# Side-chain replacements in a minibinder against a VapC family toxin

The target is a type II toxin-antitoxin system VapC family toxin from unclassified Adlercreutzia.

Target sequence: MKVLLDTNVLVDLWSDTDDFEYSYRAFDVATYLGFDVCMTALSAQTFVYLLPARKVVSRKETMRIFEKLLDYITVLDVTESDCRTACRNCSGDFEDDLNAWSAYRNGVDIIITRDKADFAKSPVAVMTPQTFVGLYQPTCLEYEMVPF

Starting binder sequence: QKTSRELHMEFRQMMLDFAISQFEDAAEEVEEAEEEDDDDDDEEELERRLSKLVSAEIFLRKVVALLSNVDFDDDQ

In silico complex, binder last:
Amino acid sequence: MKVLLDTNVLVDLWSDTDDFEYSYRAFDVATYLGFDVCMTALSAQTFVYLLPARKVVSRKETMRIFEKLLDYITVLDVTESDCRTACRNCSGDFEDDLNAWSAYRNGVDIIITRDKADFAKSPVAVMTPQTFVGLYQPTCLEYEMVPF
Amino acid sequence: QKTSRELHMEFRQMMLDFAISQFEDAAEEVEEAEEEDDDDDDEEELERRLSKLVSAEIFLRKVVALLSNVDFDDDQ
Repeated sequence: MKVLLDTNVLVDLWSDTDDFEYSYRAFDVATYLGFDVCMTALSAQTFVYLLPARKVVSRKETMRIFEKLLDYITVLDVTESDCRTACRNCSGDFEDDLNAWSAYRNGVDIIITRDKADFAKSPVAVMTPQTFVGLYQPTCLEYEMVPF
Repeated sequence: QKTSRELHMEFRQMMLDFAISQFEDAAEEVEEAEEEDDDDDDEEELERRLSKLVSAEIFLRKVVALLSNVDFDDDQ
């Protein structure tokens, strides 16, 4: 099974935010089950921009994180045909449409995002990290939730 | 060629190493600020670094809590 993590879900993994716990659990469940965890090449560029721009870590540390992340995540290509398809089927957010249609062409089964509205016309099933964890978490994975 | 269980454990270890590194770096920044004396800007900078250290500790605790629950004997 191929699952694509929206850029913000990947960014959540690296800082103490309210969204950390479910974004981490979604990634952890997917890797435990042997799913092919993906991002697009467009999302890769956005990820590398966002970590230092949001002052999560330095630019140097961002490169170390991304280099290591590439051992665990498949980067999917983005093509001219994806651009044309996204343009024809625009939902009002071209970047998310481009990611969704690139995911579709690459055989992605699920897009995991915190904001389903951004993927309203997605050709690929879309769910939040919380919904993904609820459907797929095996009983042998238990998580201690820390308040705050 | 690694199994999904090995990749899962390696990613968890990478996250733990990252959280520890962020905590250690924040602690070092506090120590450096404590060596710099006698300036109102130094006091504000120390408070900022202490706040960062608290955040790094909370992040480390979250990561440790989330790592606790895979039965290693399941496939051994």

Nothing here was measured: all structures and effects on binding are a model's predictions.

## F18->Y

F18->Y, in the binder's first helix, scores above the starting design. Tyrosine keeps the ring's contacts with target W14, V57 and I65 and adds a hydrogen bond to the W14 backbone. The hydroxyl probably helps by supplying a polar anchor without sacrificing packing. This variant becomes the current lead.

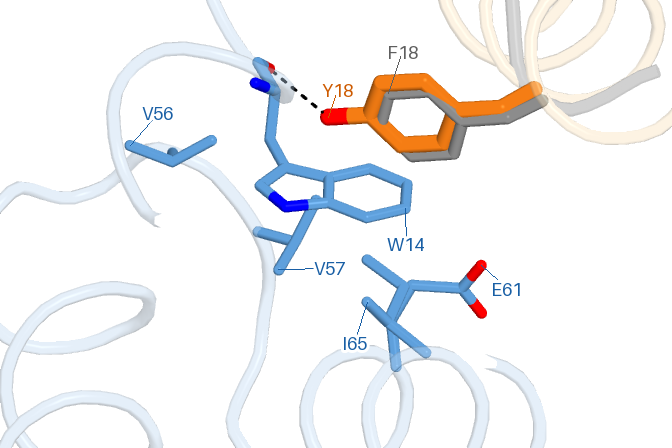
F18->Y near target W14, V57 and I65, with the old side chain in gray, the new one in orange and target residues in blue. Only one of the repeated predictions is pictured each time, with dashes for its possible hydrogen bonds; the text goes by what most predictions agree on, which may be fewer bonds.

## F11->Y

With F11->Y, also in the first helix, the modelled interaction gets weaker. Tyrosine retains target F27 and Y72 and reaches Y24 and D28, but forms no hydrogen bond, so its hydroxyl may be poorly accommodated. Binder R5 also loses its hydrogen bond to target Y32, and binder I58 shifts from target D16 to F148. F11 stays.

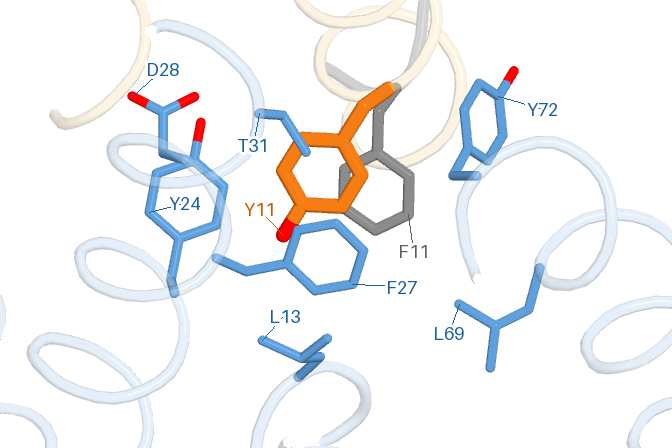
F11->Y among target Y24, F27, D28 and Y72.

## R12->M

R12->M, in the first helix, brings a large predicted loss. Arginine forms a salt bridge with target D28, which neutral methionine cannot do, and the model no longer places the binder reliably. The charge pair appears central to holding this helix in position, and R12 is kept.

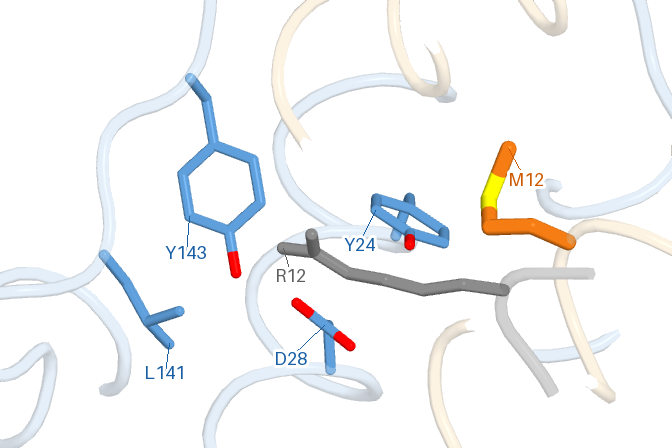
R12->M beside target Y24 and D28.

## K62->M

In the second helix, K62->M is expected to reduce affinity. Methionine preserves contact with target F20 and V146 and still touches D16, but lysine's salt bridge to D16 is gone. Binder S55 gains a hydrogen bond to D16, while binder I58 leaves that residue and binder R5 loses its bond to target Y32. The positive charge seems to matter, and K62 remains.

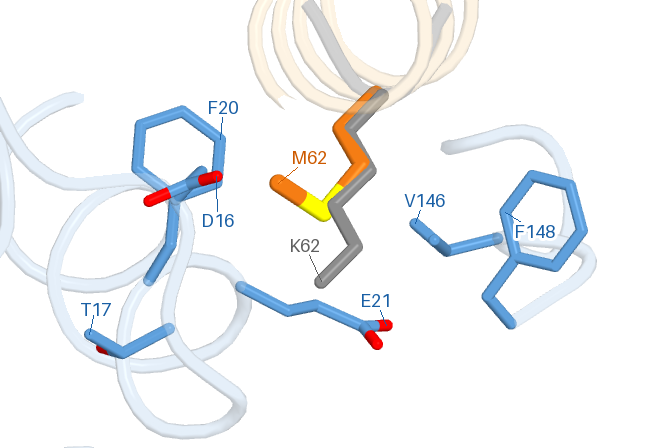
K62->M with target D16, F20 and V146.

## Y18->Q

Y18->Q scores below the current lead. Glutamine stays against target W14 and I65 and hydrogen-bonds to E61, but gives up V57 and the W14 backbone bond. Binder Q22 takes over both lost interactions, which suggests that the missing ingredient is the aromatic ring's broad nonpolar surface. Y18 is retained.

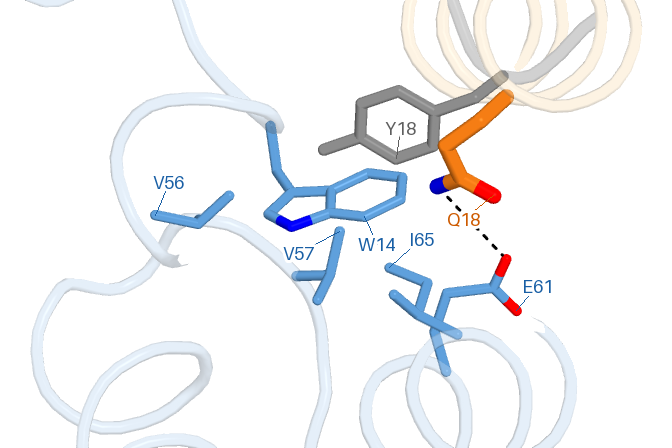
Y18->Q near target W14, V57, E61 and I65.

## N69->R

N69->R, in the loop after the second helix, leaves predicted affinity essentially unchanged. Asparagine lies against target E142 and Y143; arginine touches E142 and E144 and forms a salt bridge with E142. A charge pair between two loops may be too mobile or exposed to add much. The replacement is not carried forward.

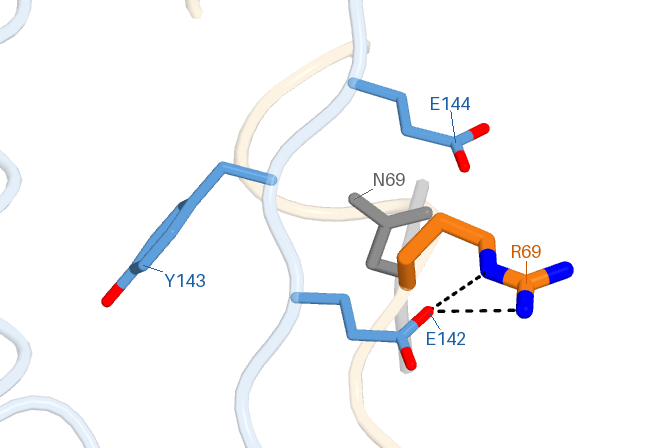
N69->R alongside target E142, Y143 and E144.

## R5->K and F59->L

Together, R5->K in the first helix and F59->L in the second give a predicted loss. Arginine rests against target Y32 and hydrogen-bonds to it, whereas the shorter lysine finds no lasting partner. Leucine keeps target S15 and F20 but misses W14 and D16, which phenylalanine reaches. Either replacement could be responsible, and neither is adopted.

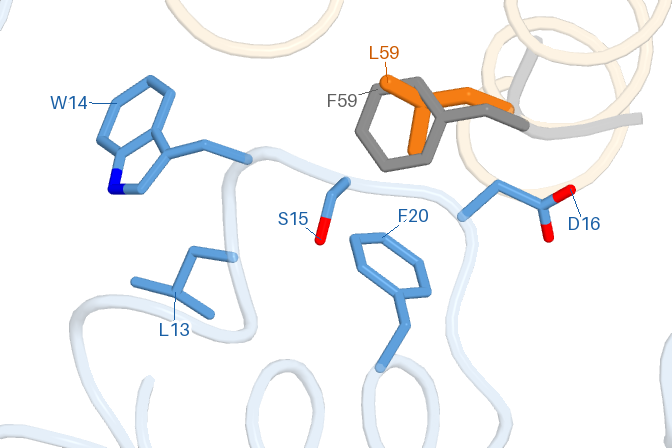
F59->L near target W14, S15, D16 and F20.

## L7->K

L7->K, in the first helix, scores level with the current lead. Both side chains lie against target Y72, lysine presumably using its hydrocarbon stem in place of leucine's. New contacts elsewhere, from binder F11 to target L69 and from binder I58 and K62 to target F148, bring no evident benefit. L7 stays.

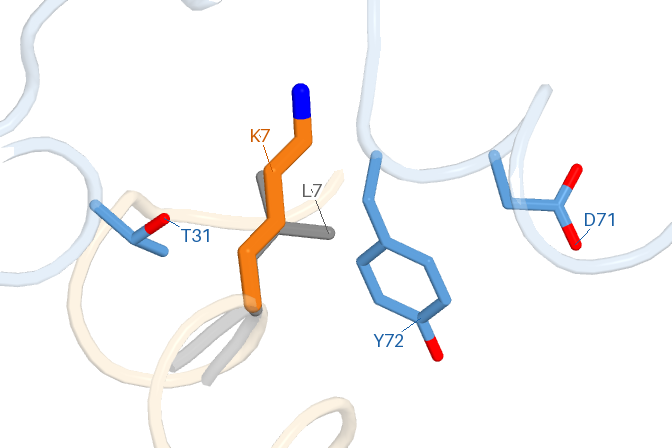
L7->K next to target D71 and Y72.

## S4->H and F59->L

Combining S4->H in the first helix with F59->L leaves the modelled interaction about as strong as before. Serine only grazes target T31, Y32 and G34, while histidine meets G34 and hydrogen-bonds to the backbones of Y32 and G34. Leucine again lacks contact with target W14 and D16. Either histidine offsets a cost at position 59, or leucine is tolerated and the earlier loss came mainly from R5->K. The current lead is unchanged.

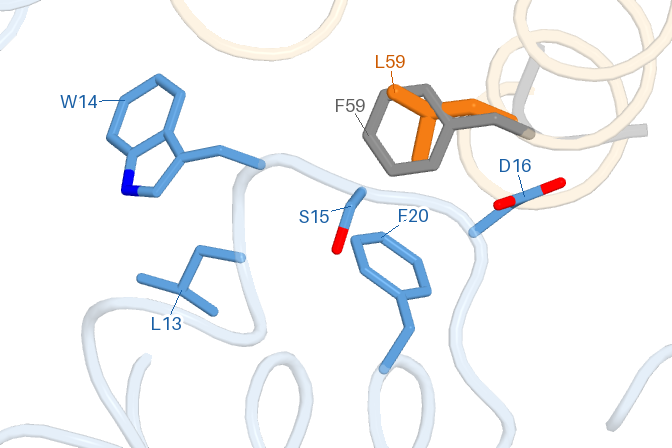
F59->L with target L13, W14, S15, D16 and F20.

## R61->A

Neither a gain nor a loss is predicted for R61->A in the second helix. Arginine merely brushes target V146, and alanine sits in similarly light contact with P147 and F148. The long charged side chain apparently contributes little at this edge of the interface. The variant is set aside.

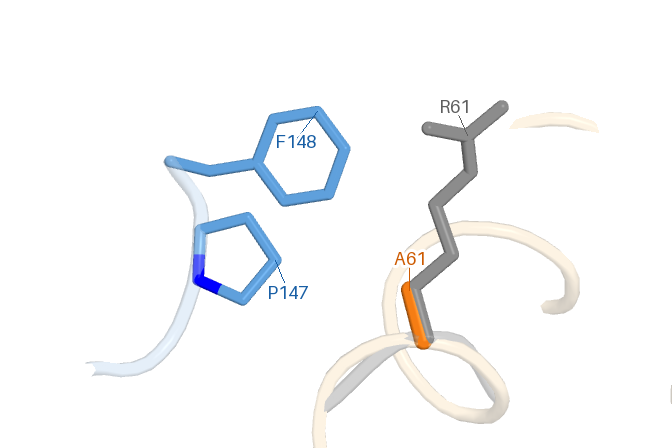
R61->A near target P147 and F148.

## R61->H

R61->H scores about the same as the current lead. Histidine makes no persistent contact with the target, although binder L66 picks up target E21. This fits a peripheral role for position 61, where arginine remains.

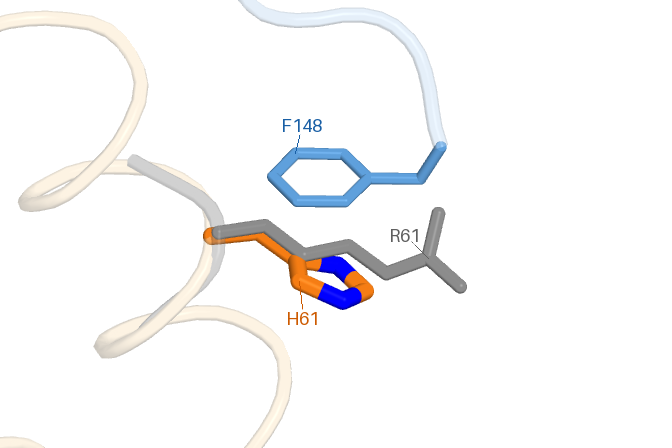
R61->H near target F148.

## F11->I and M15->F

The first-helix pair F11->I and M15->F is expected to enhance affinity. Isoleucine keeps target F27 and Y72 and adds T31. One turn along, methionine touches only target W14 in the current lead, whereas phenylalanine reaches L13, W14, Y24 and F27. Binder E10 also gains a hydrogen bond to target Y72.

A smaller residue at 11 may leave room for a ring at 15 to fill this hydrophobic patch, though neither replacement is tested alone. Both enter the current lead.

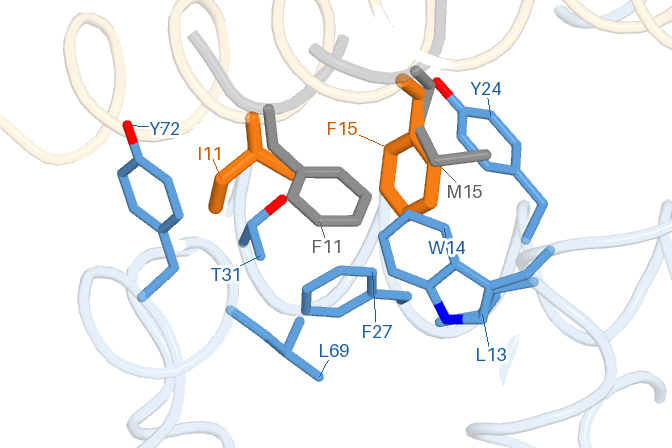
F11->I and M15->F among target L13, W14, Y24, F27, T31 and Y72.

## L67->S

With L67->S in the second helix, the modelled interaction gets stronger. Leucine and serine each make only marginal contact with target Y24, so the contacts do not explain the result. S67 is carried into the current lead.

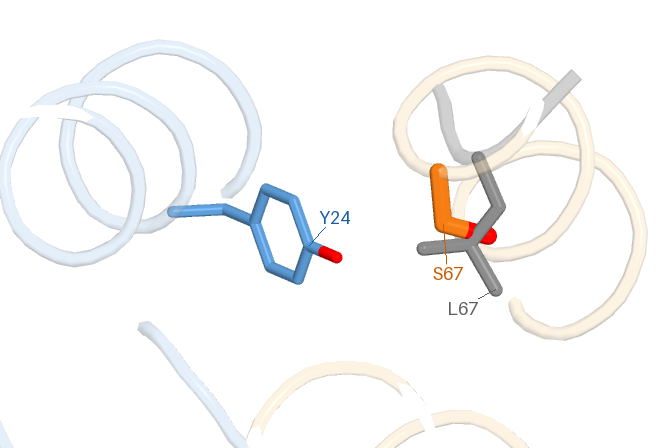
L67->S beside target Y24.

## S4->P

S4->P has no clear effect on predicted affinity. Proline sits against target G34, replacing serine's faint contacts with T31, Y32 and G34. Proline is often tolerated near the start of a helix, where its missing backbone NH matters less, which may apply here. S4 is kept.

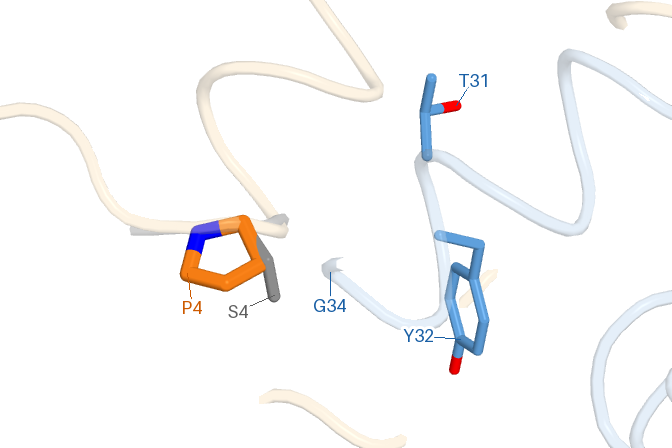
S4->P near target T31, Y32 and G34.

## Y18->F and F59->Y

A variant carrying Y18->F and F59->Y scores on a par with the current lead. Both rings keep their packing partners. Position 18 loses its hydrogen bond to the target W14 backbone, while position 59 gains one to the target L13 backbone. Since tyrosine alone scores above phenylalanine at 18, the new bond plausibly compensates for the lost one. Neither replacement is kept.

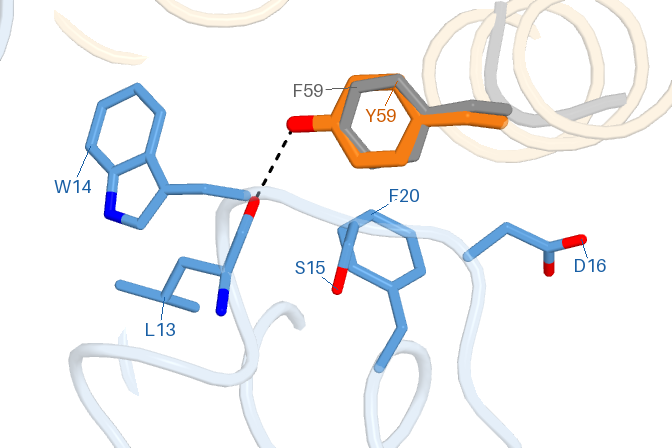
F59->Y with target L13, W14, S15, D16 and F20.

## L66->G and V70->F

L66->G in the second helix, paired with V70->F in the following loop, makes little difference to the modelled interaction. Leucine contacts target F20, E21, Y24, R25 and Y143, whereas glycine only skims Y24, D28 and Y143. Valine has no stable partner, and phenylalanine just reaches target E144.

Binder R61 also leaves target F148. These losses may be balanced by new contacts from binder F59 to target L13 and binder A65 to target E144, and by a hydrogen bond from binder K62 to the target T17 backbone. The current lead stands.

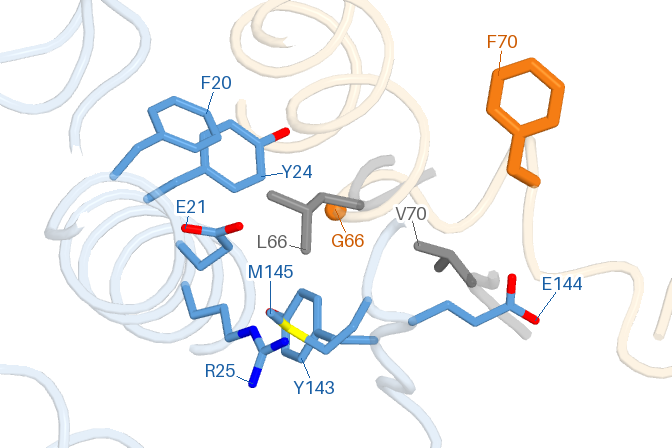
L66->G and V70->F near target F20, E21, Y24, R25, Y143 and E144.

## F59->N and R61->Y

A predicted loss follows from F59->N with R61->Y. Asparagine retains only target D16, giving up W14, S15 and F20, while tyrosine adds target V146 to arginine's contact with F148. Binder Y18 loses its bond to the target W14 backbone, and binder K62 loses target F20 and its salt bridge to D16. Given the tolerance seen at 61, the small polar residue at 59 is the likelier cause, although it is not isolated. Both replacements are dropped.

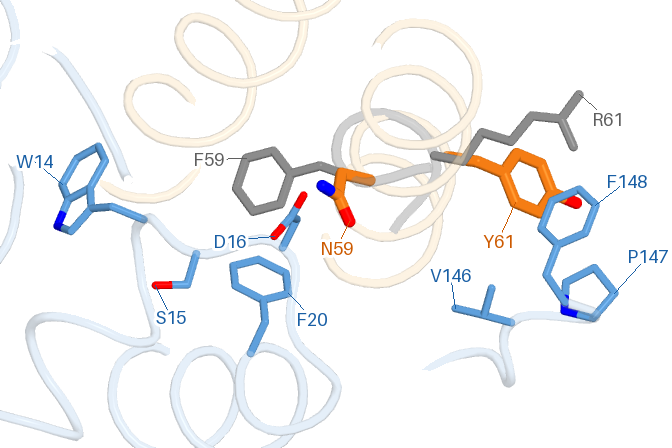
F59->N and R61->Y with target W14, S15, D16, F20, V146 and F148.

## I58->S

I58->S, in the second helix, scores much like the current lead. Serine exchanges isoleucine's packing against target D16 for a hydrogen bond to it, apparently an even trade. Elsewhere, binder D71 meets target C140 and binder R61 leaves target F148. I58 remains.

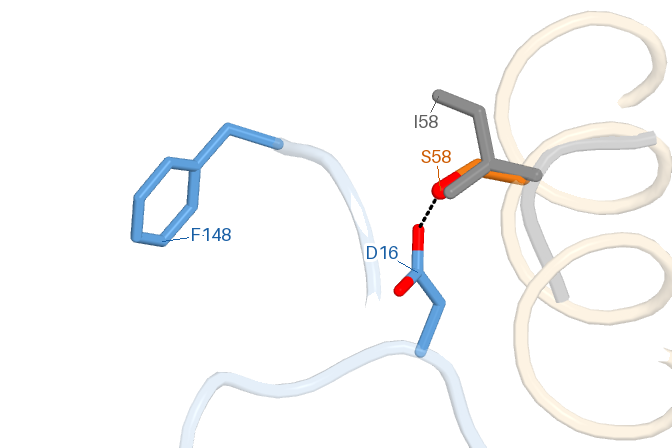
I58->S near target D16 and F148.

## Final design and target preferences

The best design combines F18->Y, F11->I, M15->F and L67->S. It scores far above the start, and its interface is predicted with confidence.

Final binder sequence: QKTSRELHMEIRQMFLDYAISQFEDAAEEVEEAEEEDDDDDDEEELERRLSKLVSAEIFLRKVVALSSNVDFDDDQ

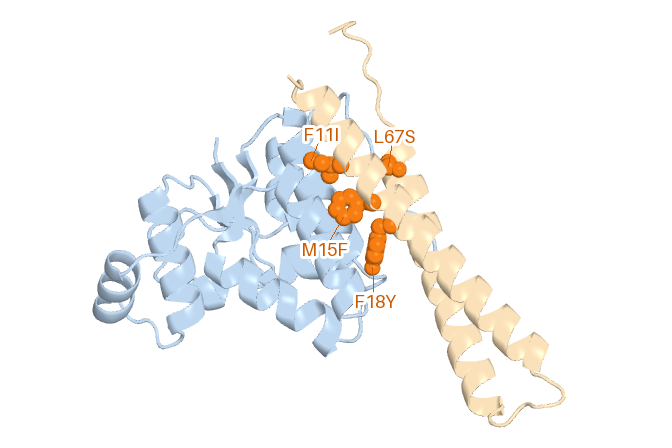
The final complex, with the target in pale blue, the binder in pale orange and side chains that differ from the start as orange spheres.

The predictions favor a hydrophobic face on the binder's first helix. I11 and F15, supported as a pair, cover target L13, W14, Y24, F27, T31 and Y72. Binder position 18 suits tyrosine, whose ring meets target W14, V57 and I65 and whose hydroxyl can reach the W14 backbone. On the second helix, a large hydrophobic or aromatic residue at 59 appears to suit the surface around target S15 and F20.

They also favor positive charges opposite the target's aspartates: binder R12 against D28 above all, and binder K62 against D16. Binder R5 is probably worth keeping for its hydrogen bond to target Y32. Serine is preferred to leucine at binder position 67 for reasons that remain unclear, while positions 4, 7, 58, 61 and 69 accept other side chains with little predicted change.

The replacements to avoid, by these predictions, are methionine in place of either salt-bridging residue, tyrosine at 11, glutamine at 18 and probably asparagine at 59.